# Fitting a nanobody to a DUF4440 protein

The target is a DUF4440 domain-containing protein from Bacillales: MSNQEDLKAIGTLFARLNDAWNKGDGEAYGNCFTEDADYVTFLGQHLKGRKQIADVHQMLFNGPLKGSVLEYSSLSDLQPRFIAPDAAIVHAIGEVRLAEQAYDPNDRGSINTNVVVKQKGEWKLTAFHNCRIQPMPQGKR

The starting binder is a 112-residue nanobody: EVQLVESGGGLVQAGGSLRLSCVASGITFGFIFAAWYRQPPGNERDWVATIEGSTTKYADSVKGRFTVSRDNAKNTLYLQMNSLEPEDTATYYCWDLYHLIWGQGTLVTVSS

Backbone model:
């Protein structure tokens, strides 16, 4: 019974995350996370806590990510794997396109591993780990 | 402890050039992901330029006039500013996005 409600709620959570990015709203983006969340960027930076997640993303949205669009290709079919009644692992596949950047055929998007938790009836991300998808076998570096 | 110190600001006439430096202490890998921002008097902080790996990006207002670079052997980030205009007047800050730290800023004043 609660699993179908939880699946919908987790889907809504990731839709809110996507919308906050596309609006360039660092506070709304950070509010998708628990206060003590861990966020690892594709560079291996470890952002600690909702406030740092919000502040760093707001600075990026005001600069190099201004007008960028995040599109999760998997948003309509997130398949959370519940590891407890109030915790799940979610893999999301997405792509960030910059506002004025020419298309880069070697930029294949990202996959992220997320841990989501239900606290006080609300699902939030508590861990996020991003990995850029790279071409093979002569990946650019 | 990581600390960033900007220098190279000052008064310059329009059309002139300045080179800003940001020297880091206490970092292990040099500048991996870093940016310059500026705050004009009475305004919000605006993005100027970013360097990430070998890739550089610039705000439209400075493209073609400013160049960001680094020398990781010296733990130094640079901003070369050419063809300066009065609208470039601001306090310039470096931001080390990898270590999540800001410098204290250096003032650039461009007179007409």
């Amino acid at each position: 019974m609660s699993n179908q409600e939880d699946l919908k709620a987790i889907g809504t959570l990731f839709a809110r995350l996507n919308d906050a990015w596309n609006k360039g709203d660092g506070e709304a983006y950070g509010n998708c996370f628990t206060e003590d969340a861990d966020y690892v960027t594709f560079l291996g930076q470890h952002l600690k806590g909702r406030k740092q997640i919000a502040d760093v993303h707001q600075m990026l949205f005001n600069g190099p990510l201004k007008g960028s669009v995040l599109e999760y290709s998997s948003l309509s079919d997130l398949q959370p794997r519940f590891i407890a009644p109030d915790a799940a692992i979610v893999h999301a596949i997405g792509e960030v396109r910059l506002a004025e950047q020419a298309y880069d055929p070697n930029d294949r998007g990202s996959i992220n591993t997320n841990v989501v938790v239900k606290q006080k009836g609300e699902w939030k991300l508590t861990a996020f780990h991003n990995c850029r998808i790279q071409p093979m076998p002569q990946g650019k570096r | 402890e990581v600390q960033l110190v900007e220098s190279g600001g000052g008064l310059v006439q329009a059309g002139g050039s300045l080179r800003l430096s940001c020297v880091a202490s206490g970092i292990t890998f040099g500048f991996i992901f870093a940016a310059w921002y500026r705050q004009p008097p009475g305004n919000e902080r605006d993005w100027v330029a970013t360097i990430e790996g070998s890739t550089t990006k610039y705000a439209d207002s400075v493209k073609g006039r400013f160049t960001v670079s680094r020398d990781n052997a010296k733990n130094t980030l640079y901003l070369q500013m050419n063809s300066l205009e009065p609208e470039d007047t601001a306090t310039y800050y470096c931001w080390d996005l990898y270590h999540l730290i800001w410098g204290q800023g250096t003032l650039v004043t461009v007179s007409s």

Residues are numbered sequentially along each chain, not by an antibody scheme. The target site combines helical residues (V56, M59, L60), strand residues (Q45, L47) and loop residues (F42, L43, G63, P64), and much of it is nonpolar. The binder's CDR3 initially lies against the helical and strand residues. In its framework, Y37 and W102 meet target M59, while W47 rests on target G63 and P64.

All structures and binding changes here are computed rather than measured, reflecting how a prediction model judges each variant's interface.

## CDR2 and CDR3 across the site

Trial 1 combines K57I, W95F and L100Y. Binder K57 grazes target L98 and Q101, W95 rests on target V56 and M59, and L100 lies against target L47 and V56. Together, the mutations weaken predicted binding relative to the starting design. The variant has no reliable pose, so its contacts cannot be read. Shrinking one side chain beside target V56 while enlarging another may spoil the fit.

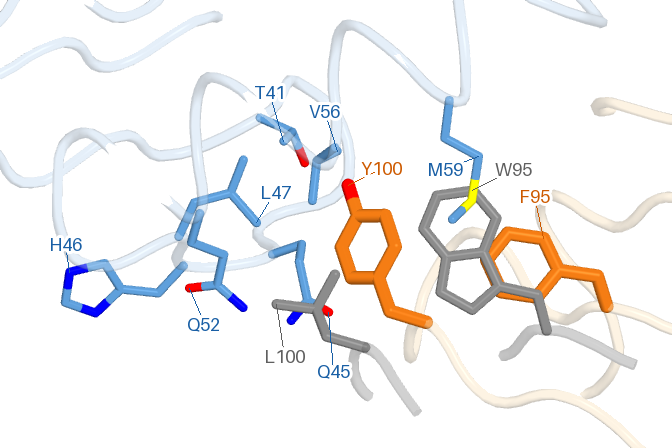
Binder L100Y and W95F near target L47, V56 and M59, with old side chains gray, new ones orange and target residues blue. Each close-up shows one of several predicted models, with close polar atoms joined by dashes; the text follows the consensus of the predictions, so the two can differ.

Trial 2 makes E52D, shortening a CDR2 side chain that just reaches target F42. In this variant, the predicted interaction is weakened, and its placement is uncertain. Aspartate keeps the negative charge but is one methylene shorter, which suggests that reach matters here.

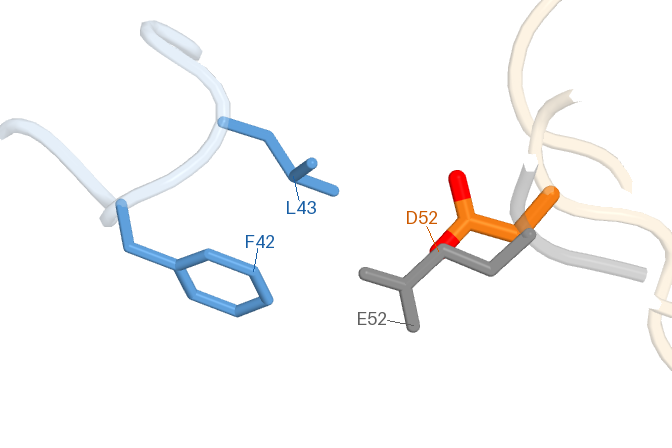
Binder E52D beside target F42 and L43.

Trial 3 pairs T50I with Y98L. Binder T50 skims target P64, and Y98 lightly touches target L43 and Q45. The prediction is weaker binding than the running best, which remains the starting design. No dependable pose emerges to explain the loss or assign it to either mutation.

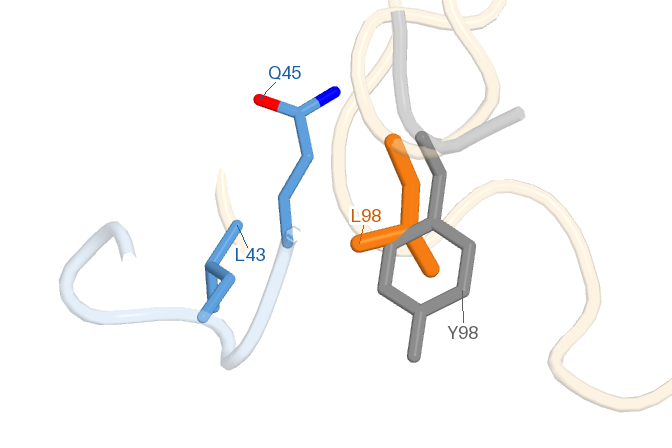
Binder Y98L beside target L43 and Q45.

Trial 4 makes L97W in CDR3, where the leucine's backbone hydrogen-bonds to target Q45. In predicted binding, the variant is improved, and it becomes the running best. W97 keeps that bond and adds packing against target M59, L60 and P64. The broad indole ring probably covers nonpolar surface that leucine leaves unused.

Other contacts shift too. Binder I32, F33 and K57 gain packing on target L43, L60 and P64, respectively, while binder Y37 loses its packing and hydrogen bond with target M59. A favorable mutation can therefore cost some existing contacts.

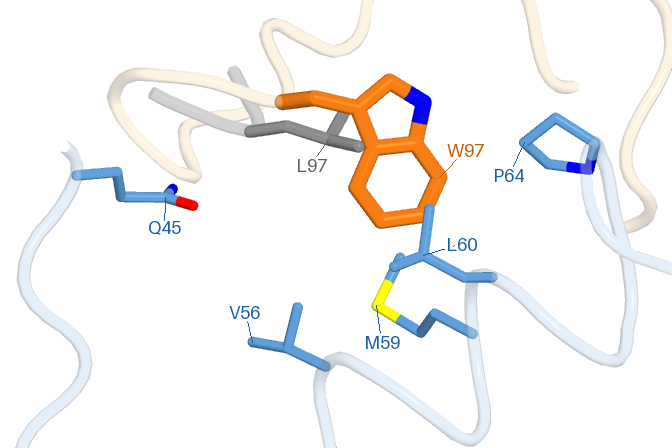
Binder L97W among target Q45, M59, L60 and P64.

## Around the target's P64 loop and Q45 strand

Trial 5 combines K57Y, W95Y and L100I. Binder K57 now rests on target P64 and hydrogen-bonds to its backbone, W95 contacts target M59, and L100 contacts target Q52 and V56. This variant is predicted to be a far weaker binder than the running best, and it has no convincing pose. A smaller ring at 95 and different branching at 100 might fit the helix poorly, but the three effects cannot be separated.

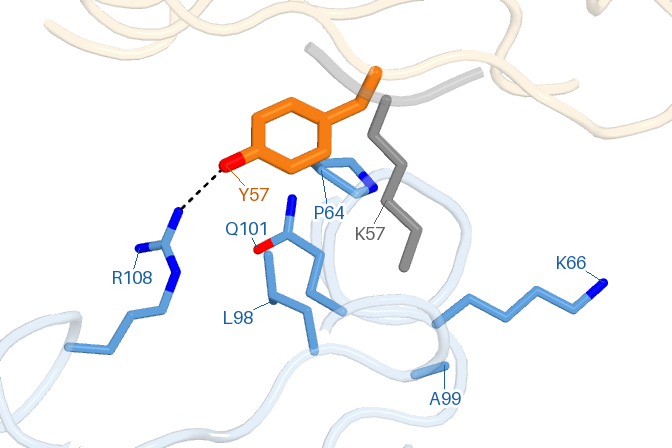
Binder K57Y near target P64, L98, Q101 and R108.

Trial 6 introduces E52L, Y98R and L100F. Binder E52 lies against target F42 and forms a salt bridge with target R132. Binder Y98 covers target L43 and Q45, with a backbone hydrogen bond to the latter, and L100 meets target Q52 and V56. The mutations weaken predicted binding.

Binder L52 still touches target F42 but cannot form the salt bridge, R98 only grazes target Q45, and F100 sits on target L47 and V56. The lost charge pair and looser contact with the strand are both plausible causes.

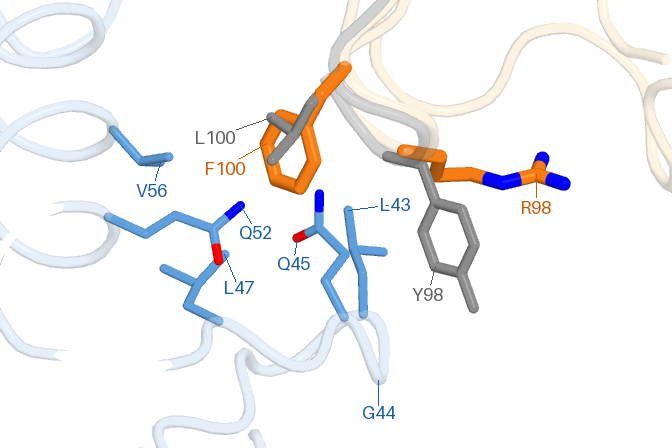
Binder L100F and Y98R near target L43, Q45, L47 and V56.

Trial 7 combines T55S, K57Y and Y98F. Binder T55 brushes target Q101, K57 engages target P64, and Y98 lies on target L43 and Q45. In this variant, the predicted interaction is strengthened, and all three mutations join W97 in the running best.

S55 makes no lasting contact, while Y57 packs against target L98 and hydrogen-bonds to target R108. Binder F98 keeps the tyrosine's contacts and adds target G44. Either aromatic residue could contribute. K57Y also appears in trial 5, so the loss there more likely involves the mutations at 95 or 100.

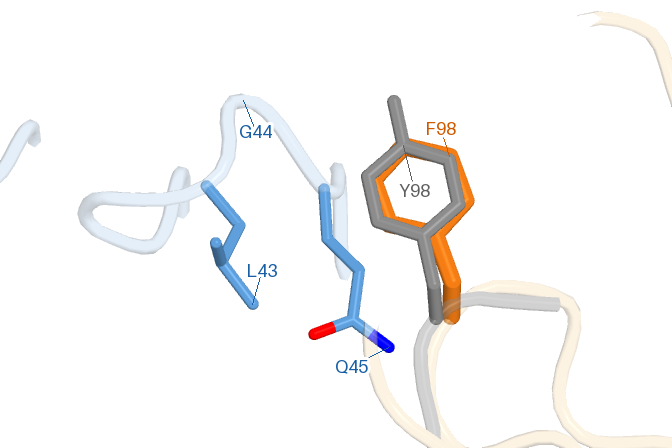
Binder Y98F beside target L43, G44 and Q45.

## The helical face and its neighbors

Trial 8 introduces T56I, F98Y and L100E. Binder T56 has no stable target contact, F98 covers target L43, G44 and Q45, and L100 rests on target Q52 and V56. Predicted binding is severely impaired, with no trustworthy pose. Since tyrosine at 98 is tolerated in earlier designs, suspicion falls on L100E: burying a carboxylate against valine would strip away its water without supplying a partner.

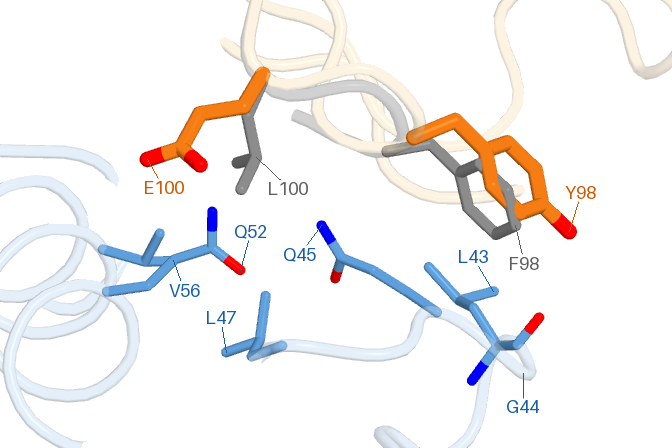
Binder L100E and F98Y, laid onto the earlier design's pose, near target L43, Q45, Q52 and V56.

Trial 9 combines E52K, Y57S and L100R. Binder E52 touches target F42 and pairs with target R108 and R132, Y57 contacts target L98 and R108, and L100 meets target Q52 and V56. The variant is predicted to bind far more weakly than the running best and cannot be placed with confidence. Lysine would face two like charges, serine would give up the ring's packing, and arginine would bring charge beside valine. Any of these could hurt.

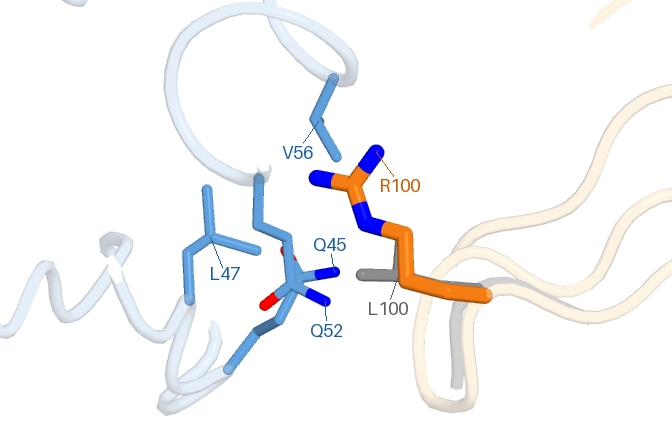
Binder L100R, laid onto the earlier design's pose, near target L47, Q52 and V56.

Trial 10 makes W97F alone. The tryptophan spans target V56, M59, L60 and P64, and its backbone bonds to target Q45. The mutation greatly weakens predicted binding.

F97 keeps the backbone bond and touches target L43, Q45, V56 and L60, but no longer reaches M59 or P64. Binder E52 and F98 lose packing on target F42 and G44, respectively, although binder Y37 regains its hydrogen bond to target M59 and L100 gains contact with target Q45. An aromatic ring alone seems insufficient, with tryptophan's larger span the likely advantage.

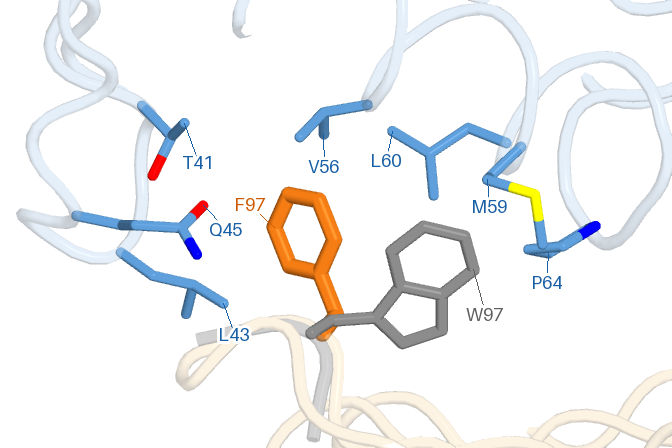
Binder W97F among target L43, Q45, V56, M59, L60 and P64.

## CDR2 and the target's loops

Trial 11 introduces S55I, T56A and F98M. Binder S55 and T56 lack steady contacts, while F98 lies on target L43, G44 and Q45. In this variant, the predicted interaction is strengthened, and all three mutations are carried forward.

I55 and A56 also lack steady contacts. M98 retains packing on target L43 and Q45, along with the backbone bond. Binder Y57 gains target P64, while E52 loses its salt bridge to target R132 in this model. Flexible methionine may let the loops settle differently, but the contacts do not clearly explain the gain.

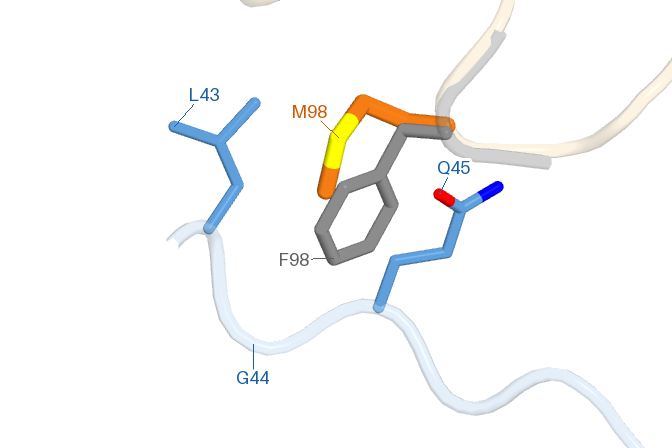
Binder F98M beside target L43, G44 and Q45.

Trial 12 pairs T50V with Y57F, removing a hydroxyl from each position. Both original residues touch target P64, and Y57 also touches target L98. The prediction is weaker binding than the running best. V50 stays on target P64, but binder F57 and W97 both lose that contact, leaving F57 on target L98 alone. The hydroxyls may help position the binder, perhaps through the bond from Y57 to target R108 seen in some models.

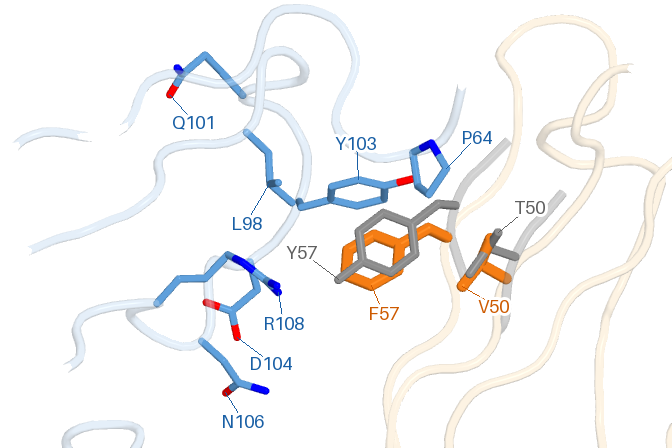
Binder Y57F and T50V near target P64, L98 and R108.

## CDR1 and the flanking contacts

Trial 13 combines F33G, Y57R and L100P. Binder F33 rests on target L43 and L60, Y57 on target P64 and L98, and L100 on target Q52 and V56. This is predicted to be a much weaker binder than the running best, and no reliable pose emerges. Glycine removes a packing ring, arginine may repel target R108, and proline could distort CDR3.

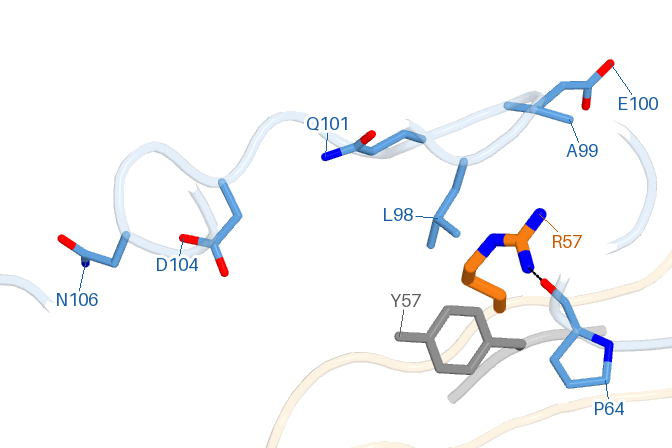
Binder Y57R near target P64, L98, E100 and Q101.

Trial 14 pairs F29H with F31L, replacing two CDR1 phenylalanines that make no consistent target contact. Predicted binding is improved, and both mutations enter the running best. Neither new residue makes a steady contact either, so direct packing does not explain the gain. An effect on the shape of CDR1 is possible.

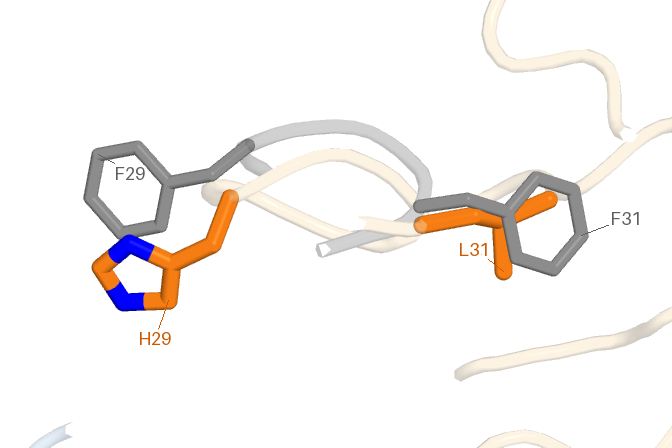
Binder F29H and F31L, with no target residue close enough to be drawn.

Trial 15 pairs F33Y with L100N. Binder F33 contacts target L43 and L60, and L100 contacts target Q52 and V56. The pair sharply weakens predicted binding, leaving the pose uncertain and the running best unchanged. Both mutations put polar groups against largely nonpolar surface, where they may lack hydrogen-bond partners.

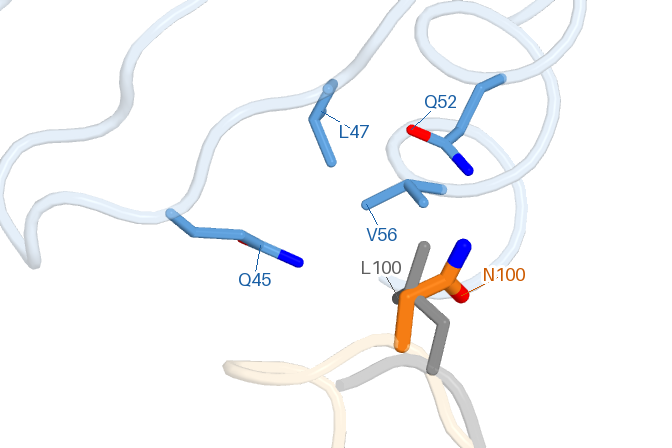
Binder L100N near target L47, Q52 and V56.

## The whole interface

The overall best design comes from trial 14 and is predicted to bind far better than the start. It carries F29H, F31L, T55I, T56A, K57Y, L97W and Y98M: EVQLVESGGGLVQAGGSLRLSCVASGITHGLIFAAWYRQPPGNERDWVATIEGSIAYYADSVKGRFTVSRDNAKNTLYLQMNSLEPEDTATYYCWDWMHLIWGQGTLVTVSS

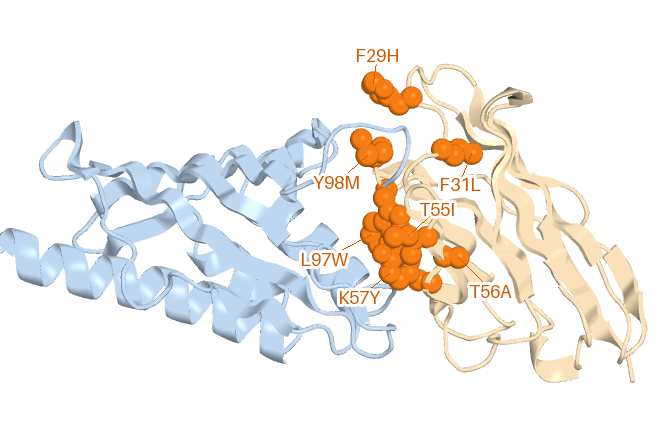
The final complex, with the target pale blue, the binder pale orange and side chains that differ from the start as orange spheres.

The predictions favor broad nonpolar coverage of target M59, L60 and P64. Tryptophan at binder position 97 has the clearest support, outperforming both leucine and phenylalanine in single mutations. Around it, binder F33 covers target L43 and L60, W95 and W102 meet target M59, and W47 and T50 meet target P64. At binder position 98, methionine or phenylalanine packs against target L43 while the backbone bonds to target Q45.

Beside this patch, the predictions favor matched polar groups. In the final model, binder E52 pairs with both target R108 and R132, Y57 combines ring packing with a hydrogen bond to target R108, and K63 pairs with target E100.

The predictions disfavor shrinking binder W97 or shortening E52. They also argue against removing or reversing the charge at 52, replacing F33 or W95, and exchanging L100, especially for a polar residue, although those lessons rest on combined mutations and are less certain.